A loop tyrosine, flanked in sequence by charged residues, lay at the heart of the binding site on this integrase from a Betaproteobacteria bacterium. The binder was an antibody Fv.

Target: MSRRRPKPVWERAYKGHVLWLGRQKLGKVSLAGEARYTWEAAGKAGATDDLDKAKKAVELAVLVADKQRDLFD

Starting Fv: VH: EVQLVESGAEVVKPGASVKMSCKASGYDFSRITMHWIKQTPGQGLEWIGAIDADDGDTSYTQKFKVKATLTSDKSSSTAYMQLSSLTSEDSAVYFCARERHTDEEVRTYWGQGTSVTVSS VL: DIVMTQSPASLTVSLGQRATISCRASKSLSSDFYKEIHWYQQRPGQPPKLLIYLISKLASGVPARFNGSGSGTDFTLNIHPVEEEDAATYYCQHLGYPPFTFGSGTKLEIK

A model of the two together, with the target as the first chain:
Amino acid sequence: MSRRRPKPVWERAYKGHVLWLGRQKLGKVSLAGEARYTWEAAGKAGATDDLDKAKKAVELAVLVADKQRDLFD
Amino acid sequence: EVQLVESGAEVVKPGASVKMSCKASGYDFSRITMHWIKQTPGQGLEWIGAIDADDGDTSYTQKFKVKATLTSDKSSSTAYMQLSSLTSEDSAVYFCARERHTDEEVRTYWGQGTSVTVSS
Amino acid sequence: DIVMTQSPASLTVSLGQRATISCRASKSLSSDFYKEIHWYQQRPGQPPKLLIYLISKLASGVPARFNGSGSGTDFTLNIHPVEEEDAATYYCQHLGYPPFTFGSGTKLEIK
């Protein structure tokens, strides 16, 4: 069996998307209205009208907060 | 393996309330968004609402906002739905369901259904 | 709430032929926000089973004879070739934002 560092995984929830590392919630994107997303992670938050931009903002916030780990390899 | 086991069939009188349960077996109840769906022969599947097991946040179809109340209990890995002020229109099979939707896979898990019969 | 209208309500198809099931949304689903359409199969006495997610992607273990397509307000499930085990009721569902309404259902019979 291969040993690998766990990587964060996006999982869709009914109100948006959650970034998980195992059982740890790293951040989330929430549907705030038609074509409107809010995001939060690592003590930062924002809003955008684009789901991919919201996801990338979460990933960046997490990456900046944990510079010693390669979470998104 | 994830399984959803629902409580047994209910026969109740008009005007009463019923509370049914959906017990999740498997690893990560706190990550579950539990959905509830009503099925009748005439109307097929109707989405009632959902609850986030992590924080208890809920969302409902407008039709069910007064009729249904969703709760969950992390310590027993169980989600609940209470239906109030029952009428014959509430006679149905009620499913709990969870979707796991990741970059790698999408799977759904459905309970076996709870039959509710409202009769006088 | 978005209303999902399925047609036909029922159809009968010969073994080996094509079954076509339509689902129409009451609002356009042309943005990324509304591109989430799932299709379910429900055999009598069983809970629904996911067939197609995100309009056109096959769920795990679903044979390639199932095909989903569509955009905007119009979405289609095709089954070709139809096999005996496909006798079931089929539902579409949108998952853009709650409420996640289902279509009215289509009963497929095999002759």

All structures were predicted, and each replacement's effect was inferred from those predictions rather than measured. H: and L: mark the binder's heavy and light chains, each numbered sequentially, and target residues have no prefix. The parent sequence was the best design at each point.

## Mutant 1

H:D28→E/L:Y34→R changed an aspartate salt-bridged to R23 and a tyrosine resting against E34. Expected affinity was about the same, and the starting Fv remained the parent. H:E28 preserved the bridge, while L:R34 found no steady partner, even in the acidic E34.

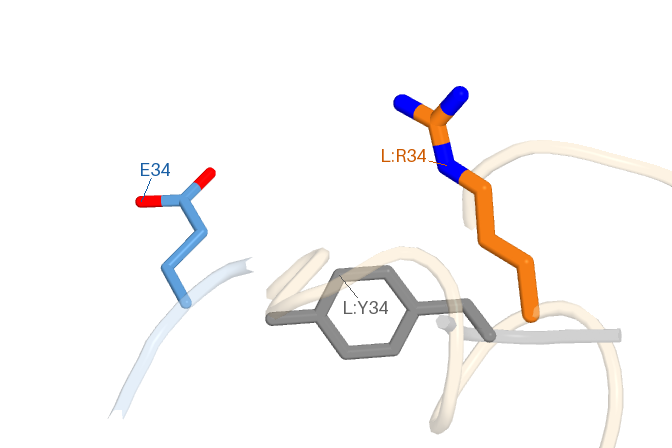
L:Y34→R is shown near E34, with the old side chain gray, the new one orange and the target blue. Dashes in these pictures mark polar contacts in a single prediction; the text follows the consensus of the predictions, so the two can differ.

## Mutant 2

L:P98→G removed a CDR-L3 proline that only grazed Y14 and L31. Predicted affinity hardly moved, so the proline stayed. The glycine backbone hydrogen-bonded to Y14, a gain perhaps offset by greater loop flexibility.

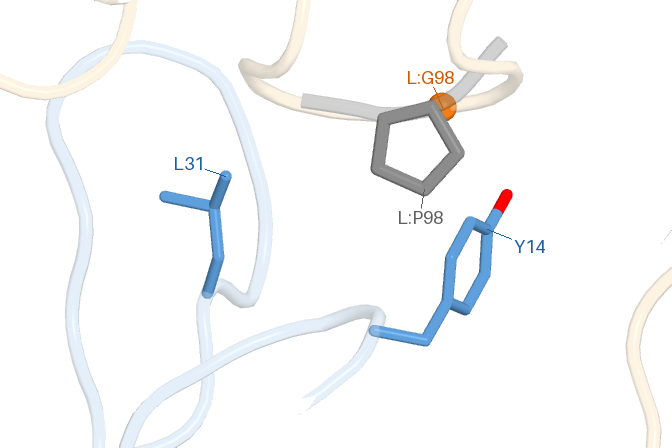
L:P98→G is shown with Y14 and L31.

## Mutant 3

H:A50→I enlarged a CDR-H2 side chain lying against Y14. It was expected to leave affinity much as it was, and was dropped. Isoleucine still met Y14, but H:T33 stopped packing there, suggesting that the added bulk merely redistributed contact.

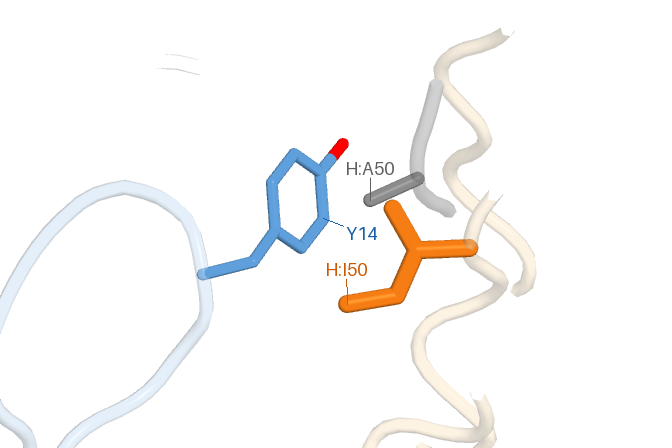
H:A50→I is shown beside Y14.

## Mutant 4

H:I32→Y replaced a CDR-H1 residue with no steady target contact. This mutant was expected to enhance affinity and became the parent sequence. The tyrosine lay against E11 and hydrogen-bonded to it. H:R100 also gained a salt bridge to E11, and H:T33 a hydrogen bond to the Y14 backbone. Engaging the strand glutamate more fully probably outweighed the loss of bridges to R23 and K25.

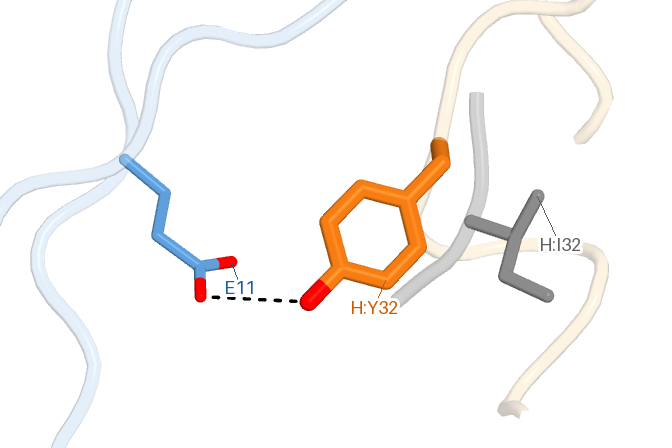
H:I32→Y is shown beside E11.

## Mutant 5

L:F33→Y added a hydroxyl to a CDR-L1 ring that touched L31. With no clear change in expected affinity, the parent sequence stood. The tyrosine settled against E34 instead, apparently an even exchange.

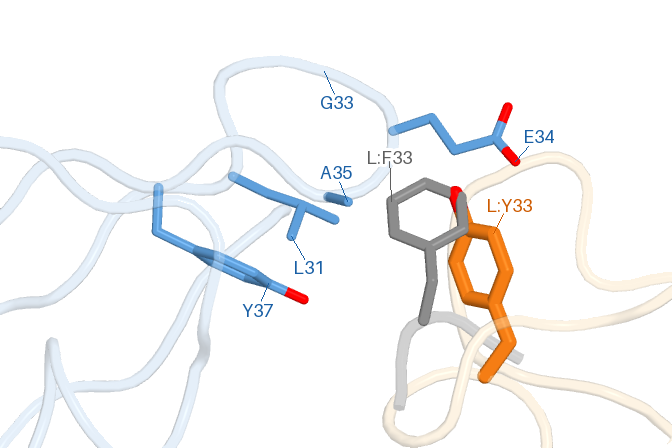
L:F33→Y is shown with L31, E34 and Y37.

## Mutant 6

H:D28→T removed an acid that no longer had a steady partner. The replacement was expected to reduce affinity and was discarded. Threonine only brushed R23, while H:D54 regained its bridge to K25. These contacts did not explain the decline.

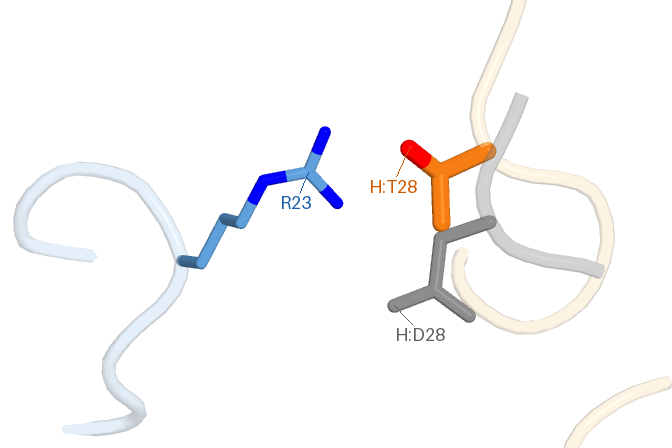
H:D28→T is shown near R23.

## Mutant 7

H:T33→D/L:L95→E introduced two acids. The threonine had hydrogen-bonded to the Y14 backbone, and the leucine's backbone to R12. Together they were expected to enhance affinity, and both were carried forward. The hydrogen bonds persisted, H:D33 fitted against A13 and Y14, and H:D52 formed a salt bridge with K15. Extra negative charge plausibly suited a stretch bearing R12 and K15, though neither replacement was tested alone.

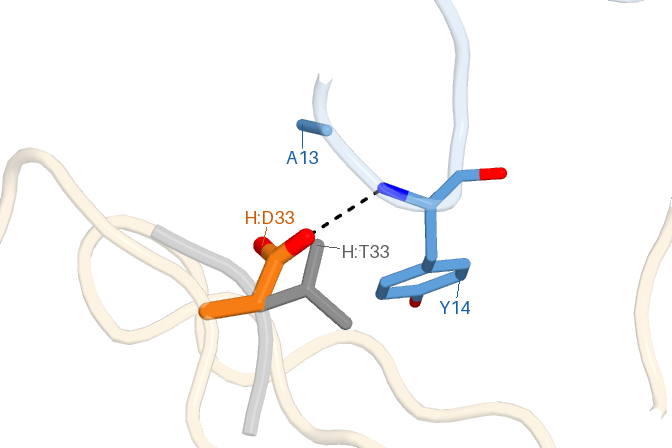
H:T33→D is shown with A13 and Y14.

## Mutant 8

L:Y97→F took the hydroxyl from a CDR-L3 ring in contact with L31. Affinity was predicted to hold steady, and tyrosine was retained. Phenylalanine covered L31 and G33, so the ring alone seemed sufficient in this parent.

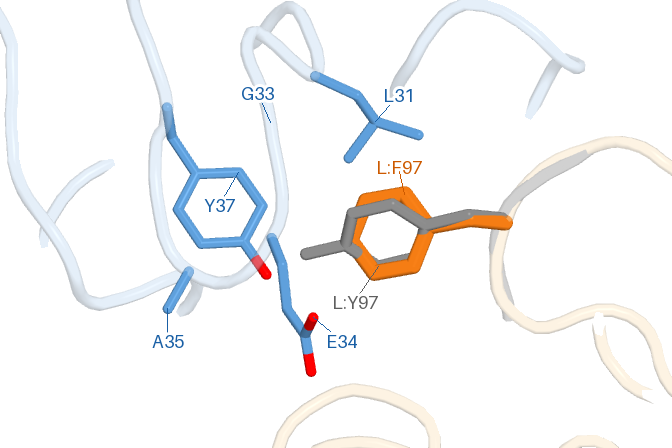
L:Y97→F is shown with L31, G33 and Y37.

## Mutant 9

H:Y32→K put a positive charge in place of the ring that lay against E11 and hydrogen-bonded to it. A large reduction in affinity was expected, and the mutant was set aside. Lysine did form a salt bridge with E11, but the ring's packing was gone, as was that of H:R100 against the same glutamate. A flexible charge pair appeared a poor substitute for that close fit.

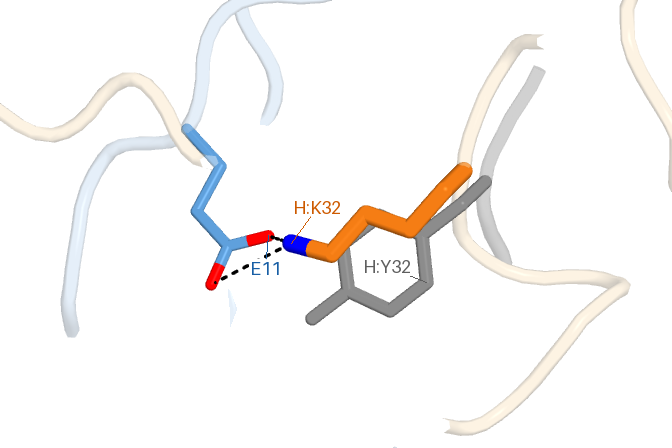
H:Y32→K is shown beside E11.

## Mutant 10

H:Y32→W/H:S59→D altered the same E11 partner along with a serine touching Y14. The pair was expected to reduce affinity, leaving the parent sequence in place. Both new residues kept the old contacts, but H:R100 again stopped packing against E11. Either the larger ring or the new charge beside Y14 could have been responsible.

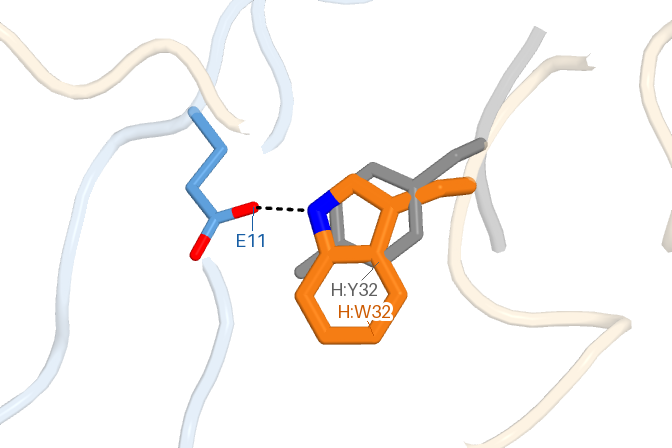
H:Y32→W is shown beside E11.

## Mutant 11

H:D55→E/L:G96→E lengthened an acid paired with K15 and replaced a glycine whose backbone bonded to R12. The expected effect on affinity was neutral, and neither was kept. Both interactions survived, probably because one needed mainly a negative charge and the other only the main chain.

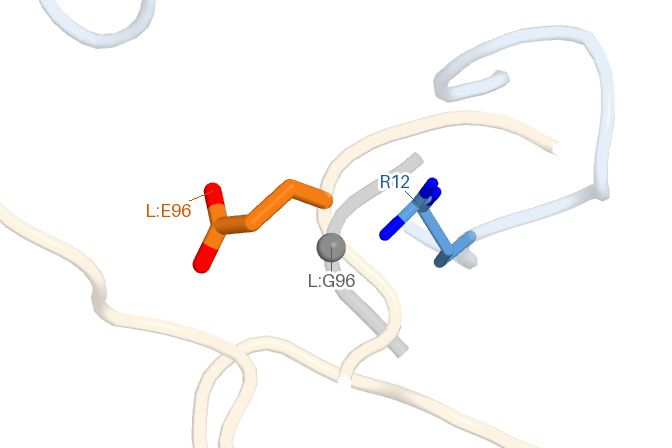
L:G96→E is shown near R12.

## Mutant 12

H:D52→Y/H:D55→Q neutralized two CDR-H2 acids, both salt-bridged to K15. Predicted affinity was reduced, so the aspartates stayed. H:Y52 leaned on Y14, H:Q55 had no steady contact, and H:D57 also lost its bonds to Y14 and K15. Dismantling the acidic cluster around the lysine was the likely cost, although the two replacements could not be judged separately.

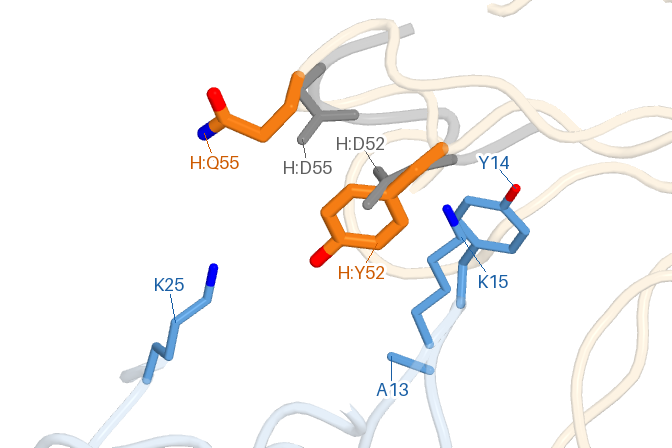
H:D52→Y/H:D55→Q is shown with A13, Y14, K15 and K25.

## Mutant 13

L:L29→R placed a charge at a CDR-L1 position lacking steady target contact. Little change in affinity was expected, and the parent sequence was retained. Arginine reached E34 and formed a salt bridge, which may have barely repaid the cost of shedding water from both charges.

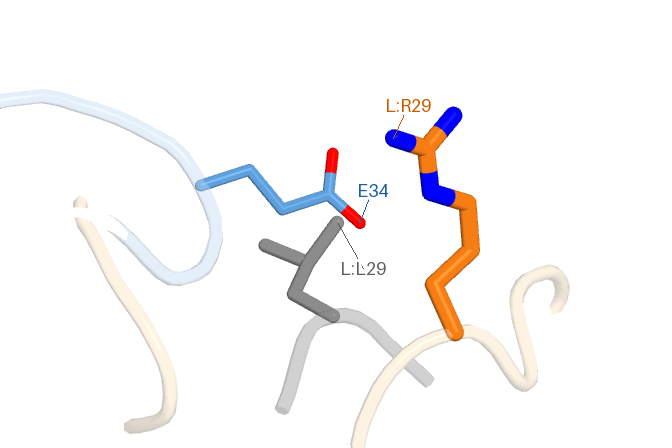
L:L29→R is shown near E34, with the old binder overlaid on the new pose.

## Mutant 14

L:F33→Y was tried again, now in a parent carrying H:D33 and L:E95, where the phenylalanine had no steady contact. Here it was expected to enhance affinity, and the mutant became the parent sequence. The ring nestled among R12, H17, L31 and L51, and the tyrosine hydrogen-bonded to H17. The contrast with mutant 5 suggested that the intervening replacements had made this placement accessible.

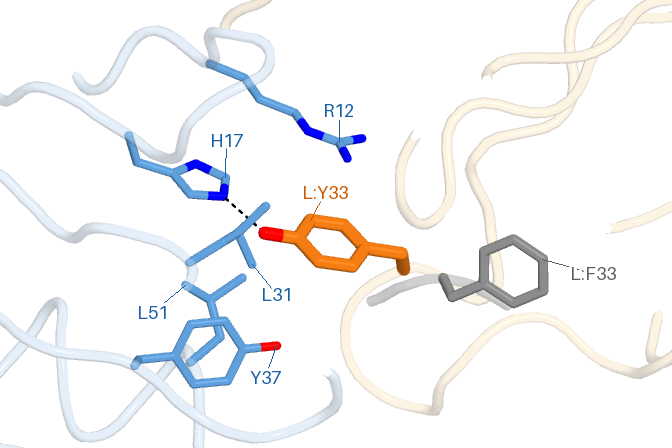
L:F33→Y is shown with R12, H17, L31, Y37 and L51.

## Mutant 15

H:D57→W replaced an acid that bridged to K15 and bonded through its backbone to Y14. Expected affinity stayed level, and the replacement was not adopted. Tryptophan kept only the backbone bond. H:D52 and H:D55 presumably sufficed to hold K15.

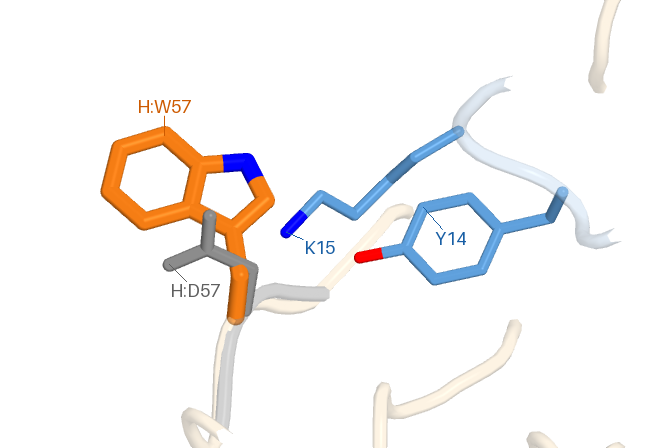
H:D57→W is shown with Y14 and K15.

## Mutant 16

L:Y33→D exchanged the ring lying among R12, H17, L31 and L51 for a short acid. This was expected to reduce affinity, so tyrosine remained. Aspartate hydrogen-bonded to H17 and Y37 but gave up the ring's broad packing, which polar bonds apparently could not replace.

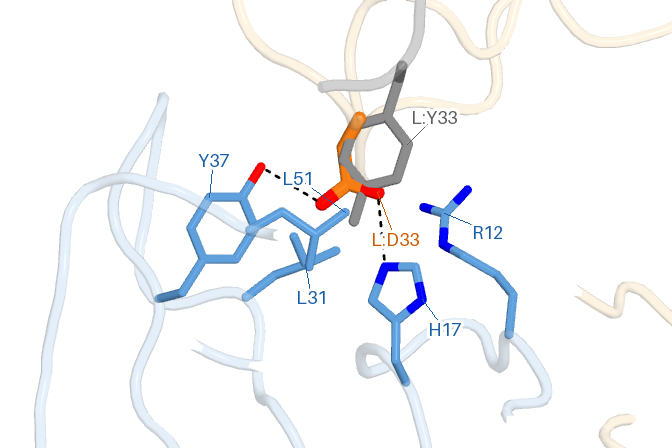
L:Y33→D is shown with R12, H17, L31, Y37 and L51.

## The resulting Fv

Mutant 14 was the best design, carrying H:I32→Y/H:T33→D/L:F33→Y/L:L95→E. Its interface was modelled with confidence, and the combined replacements were expected to enhance affinity greatly over the start.

Final Fv: VH: EVQLVESGAEVVKPGASVKMSCKASGYDFSRYDMHWIKQTPGQGLEWIGAIDADDGDTSYTQKFKVKATLTSDKSSSTAYMQLSSLTSEDSAVYFCARERHTDEEVRTYWGQGTSVTVSS VL: DIVMTQSPASLTVSLGQRATISCRASKSLSSDYYKEIHWYQQRPGQPPKLLIYLISKLASGVPARFNGSGSGTDFTLNIHPVEEEDAATYYCQHEGYPPFTFGSGTKLEIK

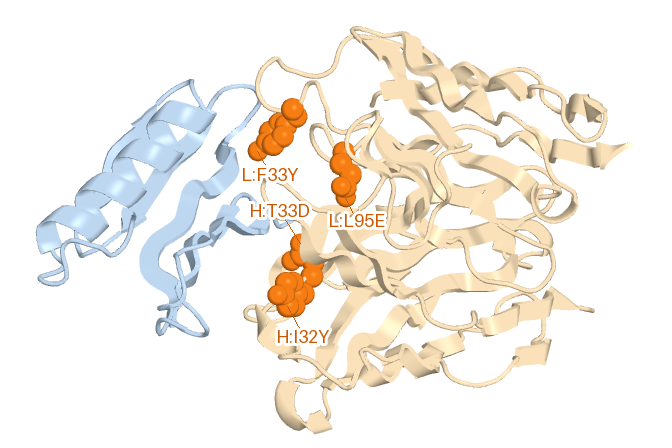
The whole final complex is shown with the target pale blue, the binder pale orange and the replaced side chains as orange spheres.

The predictions favored tyrosines that both packed and hydrogen-bonded: H:Y32 against E11, and L:Y33 by H17 and the target leucines. The latter helped only once H:D33 and L:E95, favored as a pair, were present along the R12 to K15 stretch. Acids at H:D52 and H:D55 were preferred opposite K15, while H:D33, H:A50, H:S59 and L:F100 surrounded Y14.

The predictions argued against trading either tyrosine for a charged side chain, neutralizing H:D52 and H:D55 together, combining H:W32 with H:D59, or replacing H:D28 with threonine. An added salt bridge to E34 brought no expected gain in affinity, and new polar bonds did not make up for lost ring packing.